User: A tryptophan in a surface loop stands out at this site on the transcription elongation factor GreAB, from Pseudomonadota. How does an antibody Fv meet it?

Target: MSRAFTKESTDDLVAGELPERPVPVHPNYVTPRGLEQLQARAKALQGEHEKLLAQAEEDSAAKQKLREIERDQRYLKAQLERAESVDPAGQPRDEVHFGAAVTMRGEDGKAHRFAIVGDDEADVAAGRISWASPLAKAMMGARVGDSVKWHRPAGDAEVEIVEIAYPRKS

Starting design: VH: EVQLQQSGADLVKPGASVKLSCTASGFELTKHYVHWVKQRPEQGLEWIGRILEQFFVAKYDPKFQGKATITTDTSSNTAYLQLSSLTSEDTAVYYCASTDRGRPYTMEYWGQGTSVTVSS VL: DIQMTQSPASLSASVGETVTITCRASGNIKTDVAWYQQKQGKSPQLLVYSADKLEDGVPSRFSGSGSGTQYSLKINSLQPEDFGSYYCQHQRNSLFTFGGGTKLEIK

Modelled complex:
Amino acid sequence: MSRAFTKESTDDLVAGELPERPVPVHPNYVTPRGLEQLQARAKALQGEHEKLLAQAEEDSAAKQKLREIERDQRYLKAQLERAESVDPAGQPRDEVHFGAAVTMRGEDGKAHRFAIVGDDEADVAAGRISWASPLAKAMMGARVGDSVKWHRPAGDAEVEIVEIAYPRKS
Amino acid sequence: EVQLQQSGADLVKPGASVKLSCTASGFELTKHYVHWVKQRPEQGLEWIGRILEQFFVAKYDPKFQGKATITTDTSSNTAYLQLSSLTSEDTAVYYCASTDRGRPYTMEYWGQGTSVTVSS
Amino acid sequence: DIQMTQSPASLSASVGETVTITCRASGNIKTDVAWYQQKQGKSPQLLVYSADKLEDGVPSRFSGSGSGTQYSLKINSLQPEDFGSYYCQHQRNSLFTFGGGTKLEIK
Repeated sequence: MSRAFTKESTDDLVAGELPERPVPVHPNYVTPRGLEQLQARAKALQGEHEKLLAQAEEDSAAKQKLREIERDQRYLKAQLERAESVDPAGQPRDEVHFGAAVTMRGEDGKAHRFAIVGDDEADVAAGRISWASPLAKAMMGARVGDSVKWHRPAGDAEVEIVEIAYPRKS
Repeated sequence: EVQLQQSGADLVKPGASVKLSCTASGFELTKHYVHWVKQRPEQGLEWIGRILEQFFVAKYDPKFQGKATITTDTSSNTAYLQLSSLTSEDTAVYYCASTDRGRPYTMEYWGQGTSVTVSS
Repeated sequence: DIQMTQSPASLSASVGETVTITCRASGNIKTDVAWYQQKQGKSPQLLVYSADKLEDGVPSRFSGSGSGTQYSLKINSLQPEDFGSYYCQHQRNSLFTFGGGTKLEIK
């Protein structure tokens, strides 16, 4: 109910009520699985778009959803066009690079594990960070036994790399 | 064959900036680490930092943080060292050096060096 | 912060002699120690990597050794072309450190 009034706060955009999703200027490195997920997402949006087109002529809620889908389709098209698949099997296995799963341990003995992935694959709650994130960049090129400064809201922490793993490619 | 060709000598004023270049032939920068090394007259070697171009990651010795900026340009296969706020302590020969990612702990190939003189 | 203390700072020796240059780290380091030769007015050249492995084209009279905090470069039967400066180098935490250097002069 209240959402009708918040749509107009973004109305400084040409023709649309929604701002475009920003596309990063850095390369779009993706894992092979991440590329498959982007492709599947684009296909799913295309199917949803086709269904809503049939309904949108007479329904303002369907028109709004259609605009959201079309914005997301533009984003995904840009990301798929820019995508550069990086196969983890080809990485130097003794260093942290794109596609690594990295285990690190702080002075308190707590372990933290992050996989380094593409922007659209990132989900910190699931232990995946973008290769372009500050933590991933701090770890890049490190090997087991190296210390890394982890900048956090609570302050800087020094952590030791204790394991580097790369997924196998089937 | 692998070769690193560095830009020519520079004479610069205190407070200015300089940007040195290091052009690779025989390999692509994206598969190599590129290092920069300083040598003041009659002094030893000092490591400044290195870059891995593929991921835009440069790391520096703490004493060069804020002084040095290492960048690359893949289209020209060239690495750069920018030095800011120059003082007489920056008068030195600057070397670029590279190695394959498979041997990341050495400096296998060296450029010829670039002399920078900071003079008022 | 690992410092590399290289000794001696200078050394005079005759052709045919055997010399040893040492490099000591201020803390524990891995065996990824490299040795470089720099002739007067020239760029450094890699001699030894991984503490004891010779770079391709380096004469077998050069040898590296060491572990822990202490590493050595040995030059057997010095030749006239061996005179110059020598540097050890170590990497830890993606930071690279050179030793202070050893100037090897003919006598």

Reply: Every structure and outcome here comes from computation, not measurement. With each chain numbered sequentially, heavy Phe55 and Phe56 in CDR-H2 lie against that residue, the target's Trp131. Heavy Tyr33 hydrogen-bonds to target Glu95, and light Asp32 forms a salt bridge with target Arg143.

User: What does heavy Tyr105Glu do, in CDR-H3?

Reply: Predicted binding is stronger, so this mutant becomes the working design. The tyrosine hydrogen-bonds to target Asp94 and Arg143, whereas glutamate only grazes Arg143, with no salt bridge. Elsewhere, heavy Arg101 settles against target His97, and light Lys30 no longer sits near the like charge of Arg143. These indirect shifts may help.

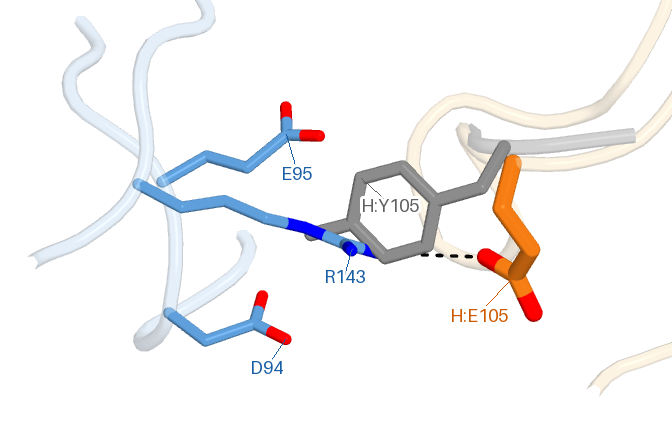
Heavy Tyr105Glu near Asp94, Glu95 and Arg143, with the old side chain gray, the new one orange and target residues blue. These views use one predicted model apiece and draw its polar contacts as dashes; a bond that most other predictions lack is treated as absent in the text.

User: And heavy Arg50Gly/Phe55Pro/Glu105Phe?

Reply: Predicted binding is much weaker, with no reliable placement of the antibody. Arg50 and Glu105 barely reach the target, but Phe55 nestles among its Tyr29, His97, Phe98, Trp131 and Met140. Losing that ring is a plausible cause, though the mutations are not separated.

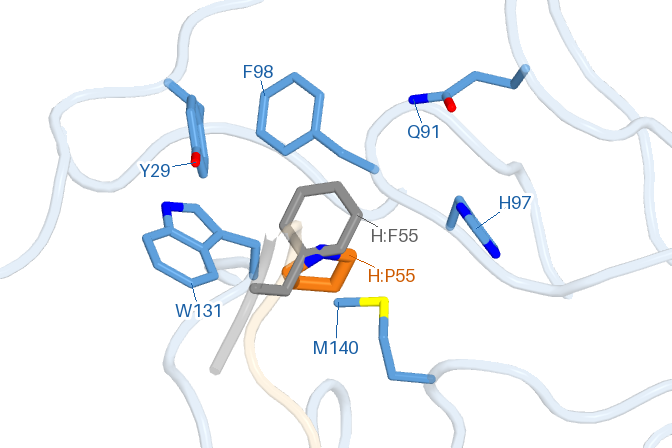
Heavy Phe55Pro, laid onto the earlier pose, with target Tyr29, His97, Phe98, Trp131 and Met140.

User: What about heavy Leu52Phe, in CDR-H2?

Reply: It makes predicted binding far weaker. Both side chains rest against target His97, but heavy Arg101 loses a hydrogen bond to target Gln91. The larger ring may disturb its neighbours while adding no new contact.

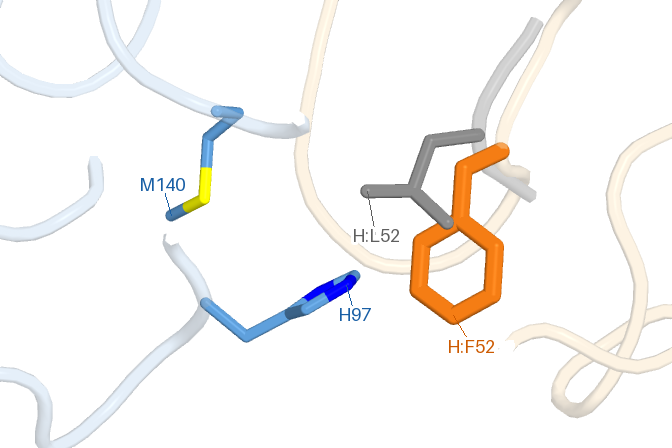
Heavy Leu52Phe beside target His97 and Met140.

User: How does heavy Gln54Leu fare in the same loop?

Reply: Much weaker binding is predicted, and the complex has no dependable arrangement. Gln54 leans on target Tyr29 and hydrogen-bonds to it through its own backbone. Leucine could in principle do both, so the contacts leave this unexplained.

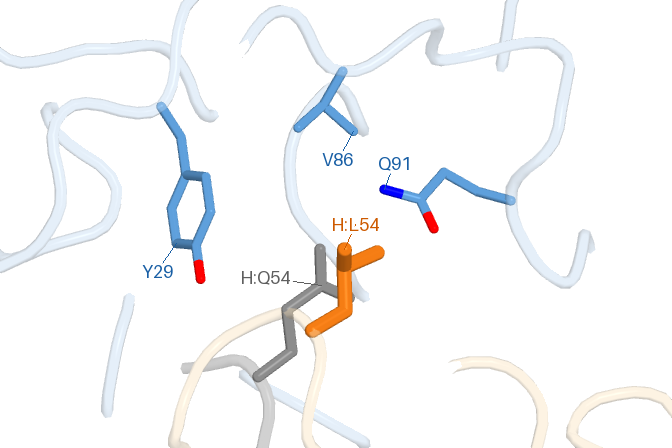
Heavy Gln54Leu near target Tyr29, Val86 and Gln91.

User: Suppose heavy Leu52Arg/Lys59Arg is combined with light Asn93Ser/Ser94Tyr in CDR-L3?

Reply: Predicted binding is far weaker, with no trustworthy pose. In the working design, Leu52 touches target His97, Lys59 and Asn93 hydrogen-bond to the backbones of target Ala138 and Ser147 respectively, and Ser94 skims target Gly141. Bulkier side chains could crowd this surface and serine may lack asparagine's reach, but no single mutation can be blamed.

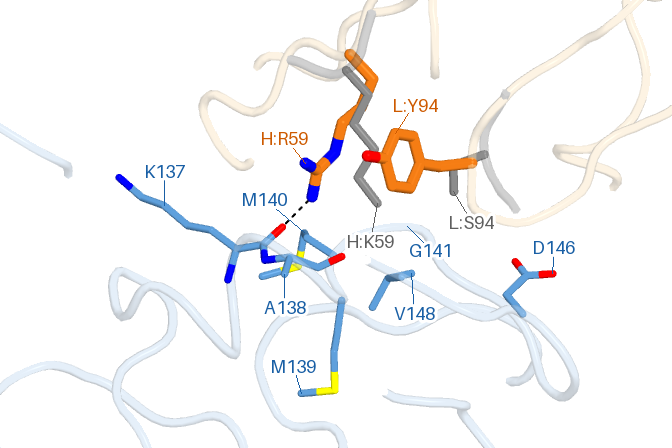
Heavy Lys59Arg and light Ser94Tyr near target Ala138, Met140, Gly141 and Asp146.

User: What happens with heavy Phe55Tyr/Arg101Leu/Glu105Tyr?

Reply: This mutant has stronger predicted binding and becomes the working design. Tyr55 keeps the phenylalanine's contacts and adds hydrogen bonds to target His97 and the backbone of Phe98, suggesting that a ring with a polar tip suits this patch. Leu101 stays against His97 but gives up arginine's contacts with target Gln91 and Pro92. The restored Tyr105 only brushes target Arg143, like the glutamate. Credit belongs to the combination.

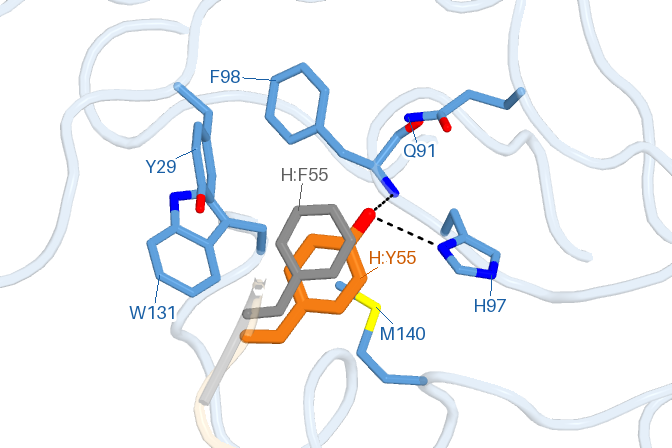
Heavy Phe55Tyr among target Tyr29, His97, Phe98, Trp131 and Met140.

User: And heavy Gln54Val?

Reply: Predicted binding is essentially unchanged, so Gln54 stays. Valine keeps the backbone hydrogen bond to target Tyr29 and rests against that residue, while heavy Tyr105 gains contact with target Arg143. Glutamine's amide appears dispensable here, which makes the leucine result harder to explain.

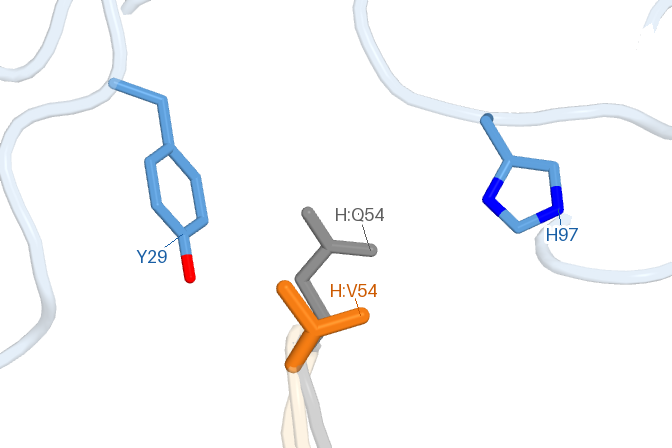
Heavy Gln54Val near target Tyr29 and His97.

User: What comes of heavy Tyr33Ile/Tyr105Phe with light Arg92Tyr/Asn93Lys?

Reply: Binding is predicted to be much weaker. In CDR-H1, Ile33 loses tyrosine's hydrogen bond and contact with target Glu95. Lys93 loses asparagine's bond to the target's Ser147 backbone and only grazes Gly145 and Asp146. Neither residue at light 92 holds the target steadily. Phe105 lies against target Arg143, and light Gln91 bonds to it, but light Lys30 brings a like charge close. The lost hydrogen bonds probably outweigh the gains.

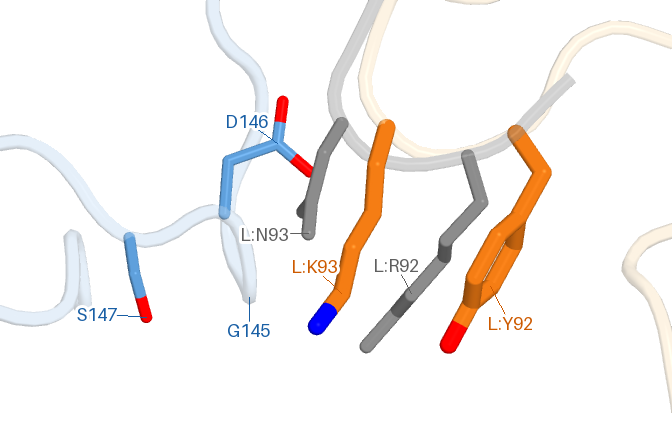
Light Asn93Lys and Arg92Tyr near target Gly145, Asp146 and Ser147.

User: How about heavy Tyr33Arg/Gln54Phe with light Asp32Arg/Ser94Leu?

Reply: The result is stronger predicted binding, and all of these are carried forward. Arg33 replaces the hydrogen bond to target Glu95 with a salt bridge. Phe54 keeps the backbone bond and covers target Tyr29 and Val86. In CDR-L1, Arg32 trades the salt bridge with target Arg143 for one with Asp146 and bonds to the Val144 backbone, lying against Arg143 despite their like charges. Leu94 sits on target Gly141 and Ala142, a closer contact than serine's.

Meanwhile, heavy Tyr55 and Val57 lose touch with target Tyr29 and Met140 respectively, and light Lys30 gives up its Val144 bond. The new charge pairs and nonpolar contacts plausibly compensate, though their shares are unknown.

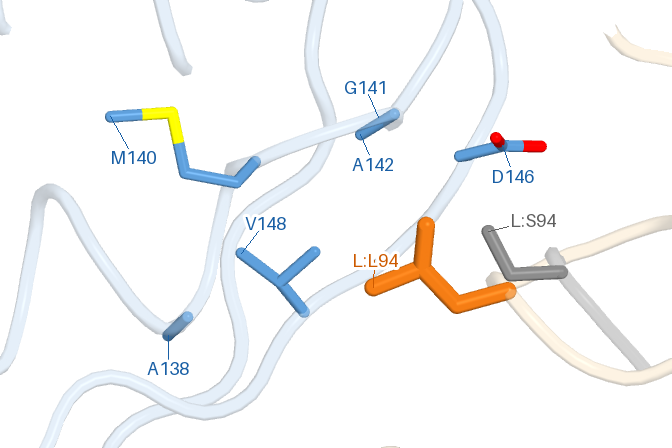
Light Ser94Leu near target Gly141, Ala142 and Asp146.

User: What follows from heavy Phe54Lys/Tyr55Ala with light Arg32Lys/Leu94Ile?

Reply: Far weaker predicted binding, without a credible pose. The heavy mutations remove the rings lying against target Tyr29 and Trp131, a likely cause. The light ones are conservative, yet lysine may not reproduce arginine's bonds to target Val144 and Asp146, and isoleucine may fit differently over Gly141.

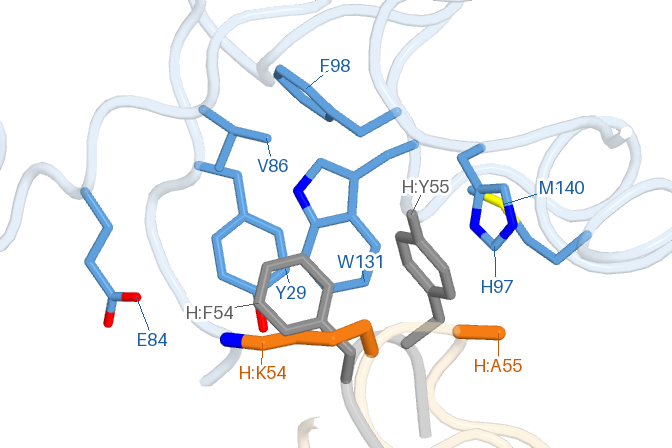
Heavy Tyr55Ala and Phe54Lys, laid onto the earlier pose, with target Tyr29, Val86, His97, Phe98 and Trp131.

User: What does light Arg92Gln do?

Reply: Predicted binding stays about level, and Arg92 is kept. Arginine only brushes target Gly145 and Asp146, and glutamine brushes Asp146, so the charge seems to contribute little.

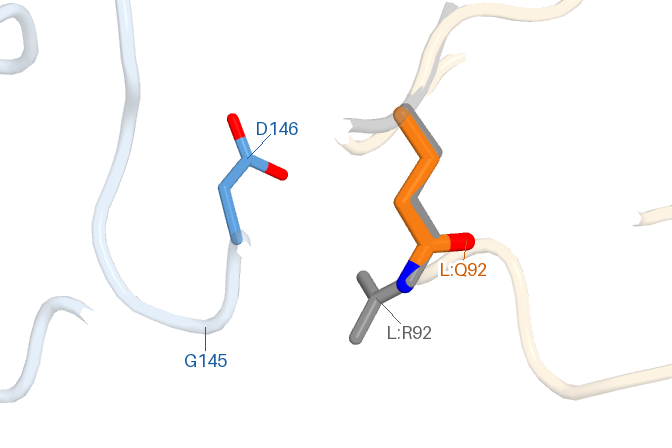
Light Arg92Gln near target Gly145 and Asp146.

User: And heavy Leu52Glu/Tyr55Ile/Leu101Tyr?

Reply: Predicted binding becomes much weaker, and no convincing complex emerges. Leu52 now rests on target Met140, a poor partner for a carboxylate. Isoleucine lacks the ring and hydroxyl that Tyr55 offers target His97 and Phe98. Leu101 is only marginally in contact, so the CDR-H2 mutations are the likelier causes.

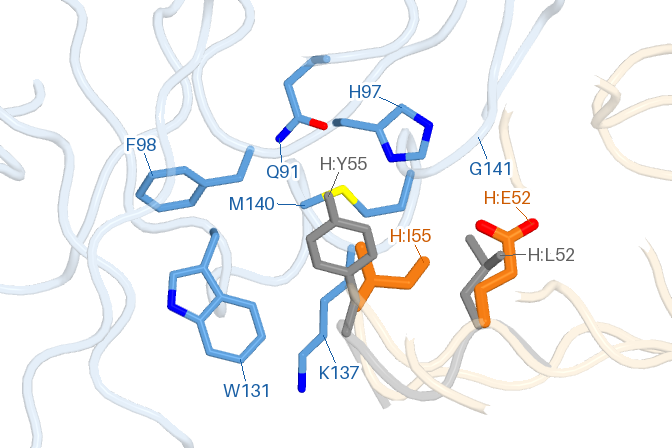
Heavy Tyr55Ile and Leu52Glu, laid onto the earlier pose, with target His97, Phe98, Trp131 and Met140.

User: What about light Phe96Leu, in CDR-L3?

Reply: There is no appreciable change in predicted binding, and Phe96 remains. Neither side chain makes lasting contact with the target.

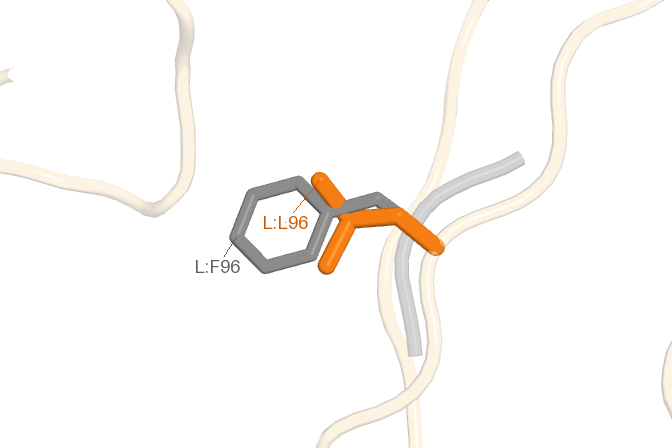
Light Phe96Leu, with no target residue close enough to draw.

User: How does heavy Tyr55Glu/Gly102Glu with light Arg92Thr/Asn93Thr turn out?

Reply: Its predicted binding is far weaker, and its placement is uncertain. Glu55 puts a charge where a ring meets target Phe98, Trp131 and Met140, and Thr93 may miss asparagine's bond to the target's Ser147 backbone. Gly102 barely reaches target Pro92, and Arg92 is similarly peripheral. The individual effects remain unresolved.

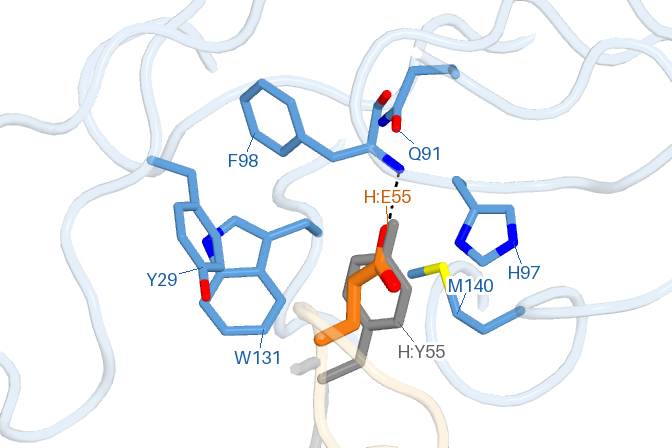
Heavy Tyr55Glu among target Tyr29, His97, Phe98, Trp131 and Met140.

User: Which design comes out best?

Reply: The one carrying heavy Tyr33Arg/Gln54Phe/Phe55Tyr/Arg101Leu and light Asp32Arg/Ser94Leu, with heavy 105 back at tyrosine. Its predicted binding is much stronger than the starting design's, and its interface is modelled with confidence.

Final design: VH: EVQLQQSGADLVKPGASVKLSCTASGFELTKHRVHWVKQRPEQGLEWIGRILEFYFVAKYDPKFQGKATITTDTSSNTAYLQLSSLTSEDTAVYYCASTDLGRPYTMEYWGQGTSVTVSS VL: DIQMTQSPASLSASVGETVTITCRASGNIKTRVAWYQQKQGKSPQLLVYSADKLEDGVPSRFSGSGSGTQYSLKINSLQPEDFGSYYCQHQRNLLFTFGGGTKLEIK

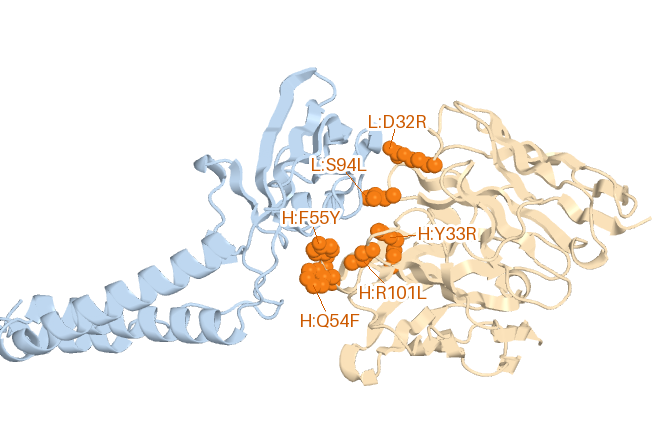
The whole final complex, with the target pale blue, the binder pale orange and side chains that differ from the start as orange spheres.

User: What does this target want from a binder?

Reply: The predictions favor an aromatic CDR-H2. Tyrosine at heavy 55 meets target His97, Phe98, Trp131 and Met140 with both packing and hydrogen bonds, flanked by Phe54 against target Tyr29 and Val86, and Phe56 against target Pro27 and Trp131. Leucine suits heavy 52.

Around that core, they favor arginines at heavy 33 and light 32 for target Glu95 and Asp146, asparagine at light 93 for the target's Ser147 backbone, and leucine at light 94 over target Gly141 and Ala142. Support for these comes from combined mutations. Light 92 tolerates glutamine, and light 96 leucine.

The clearest things to avoid are phenylalanine at heavy 52 and leucine at heavy 54, each much weaker in predicted binding on its own. Every mutant that removes the ring at heavy 55, puts a charge at heavy 52 or replaces light Asn93 also has much weaker predicted binding, though always alongside other mutations.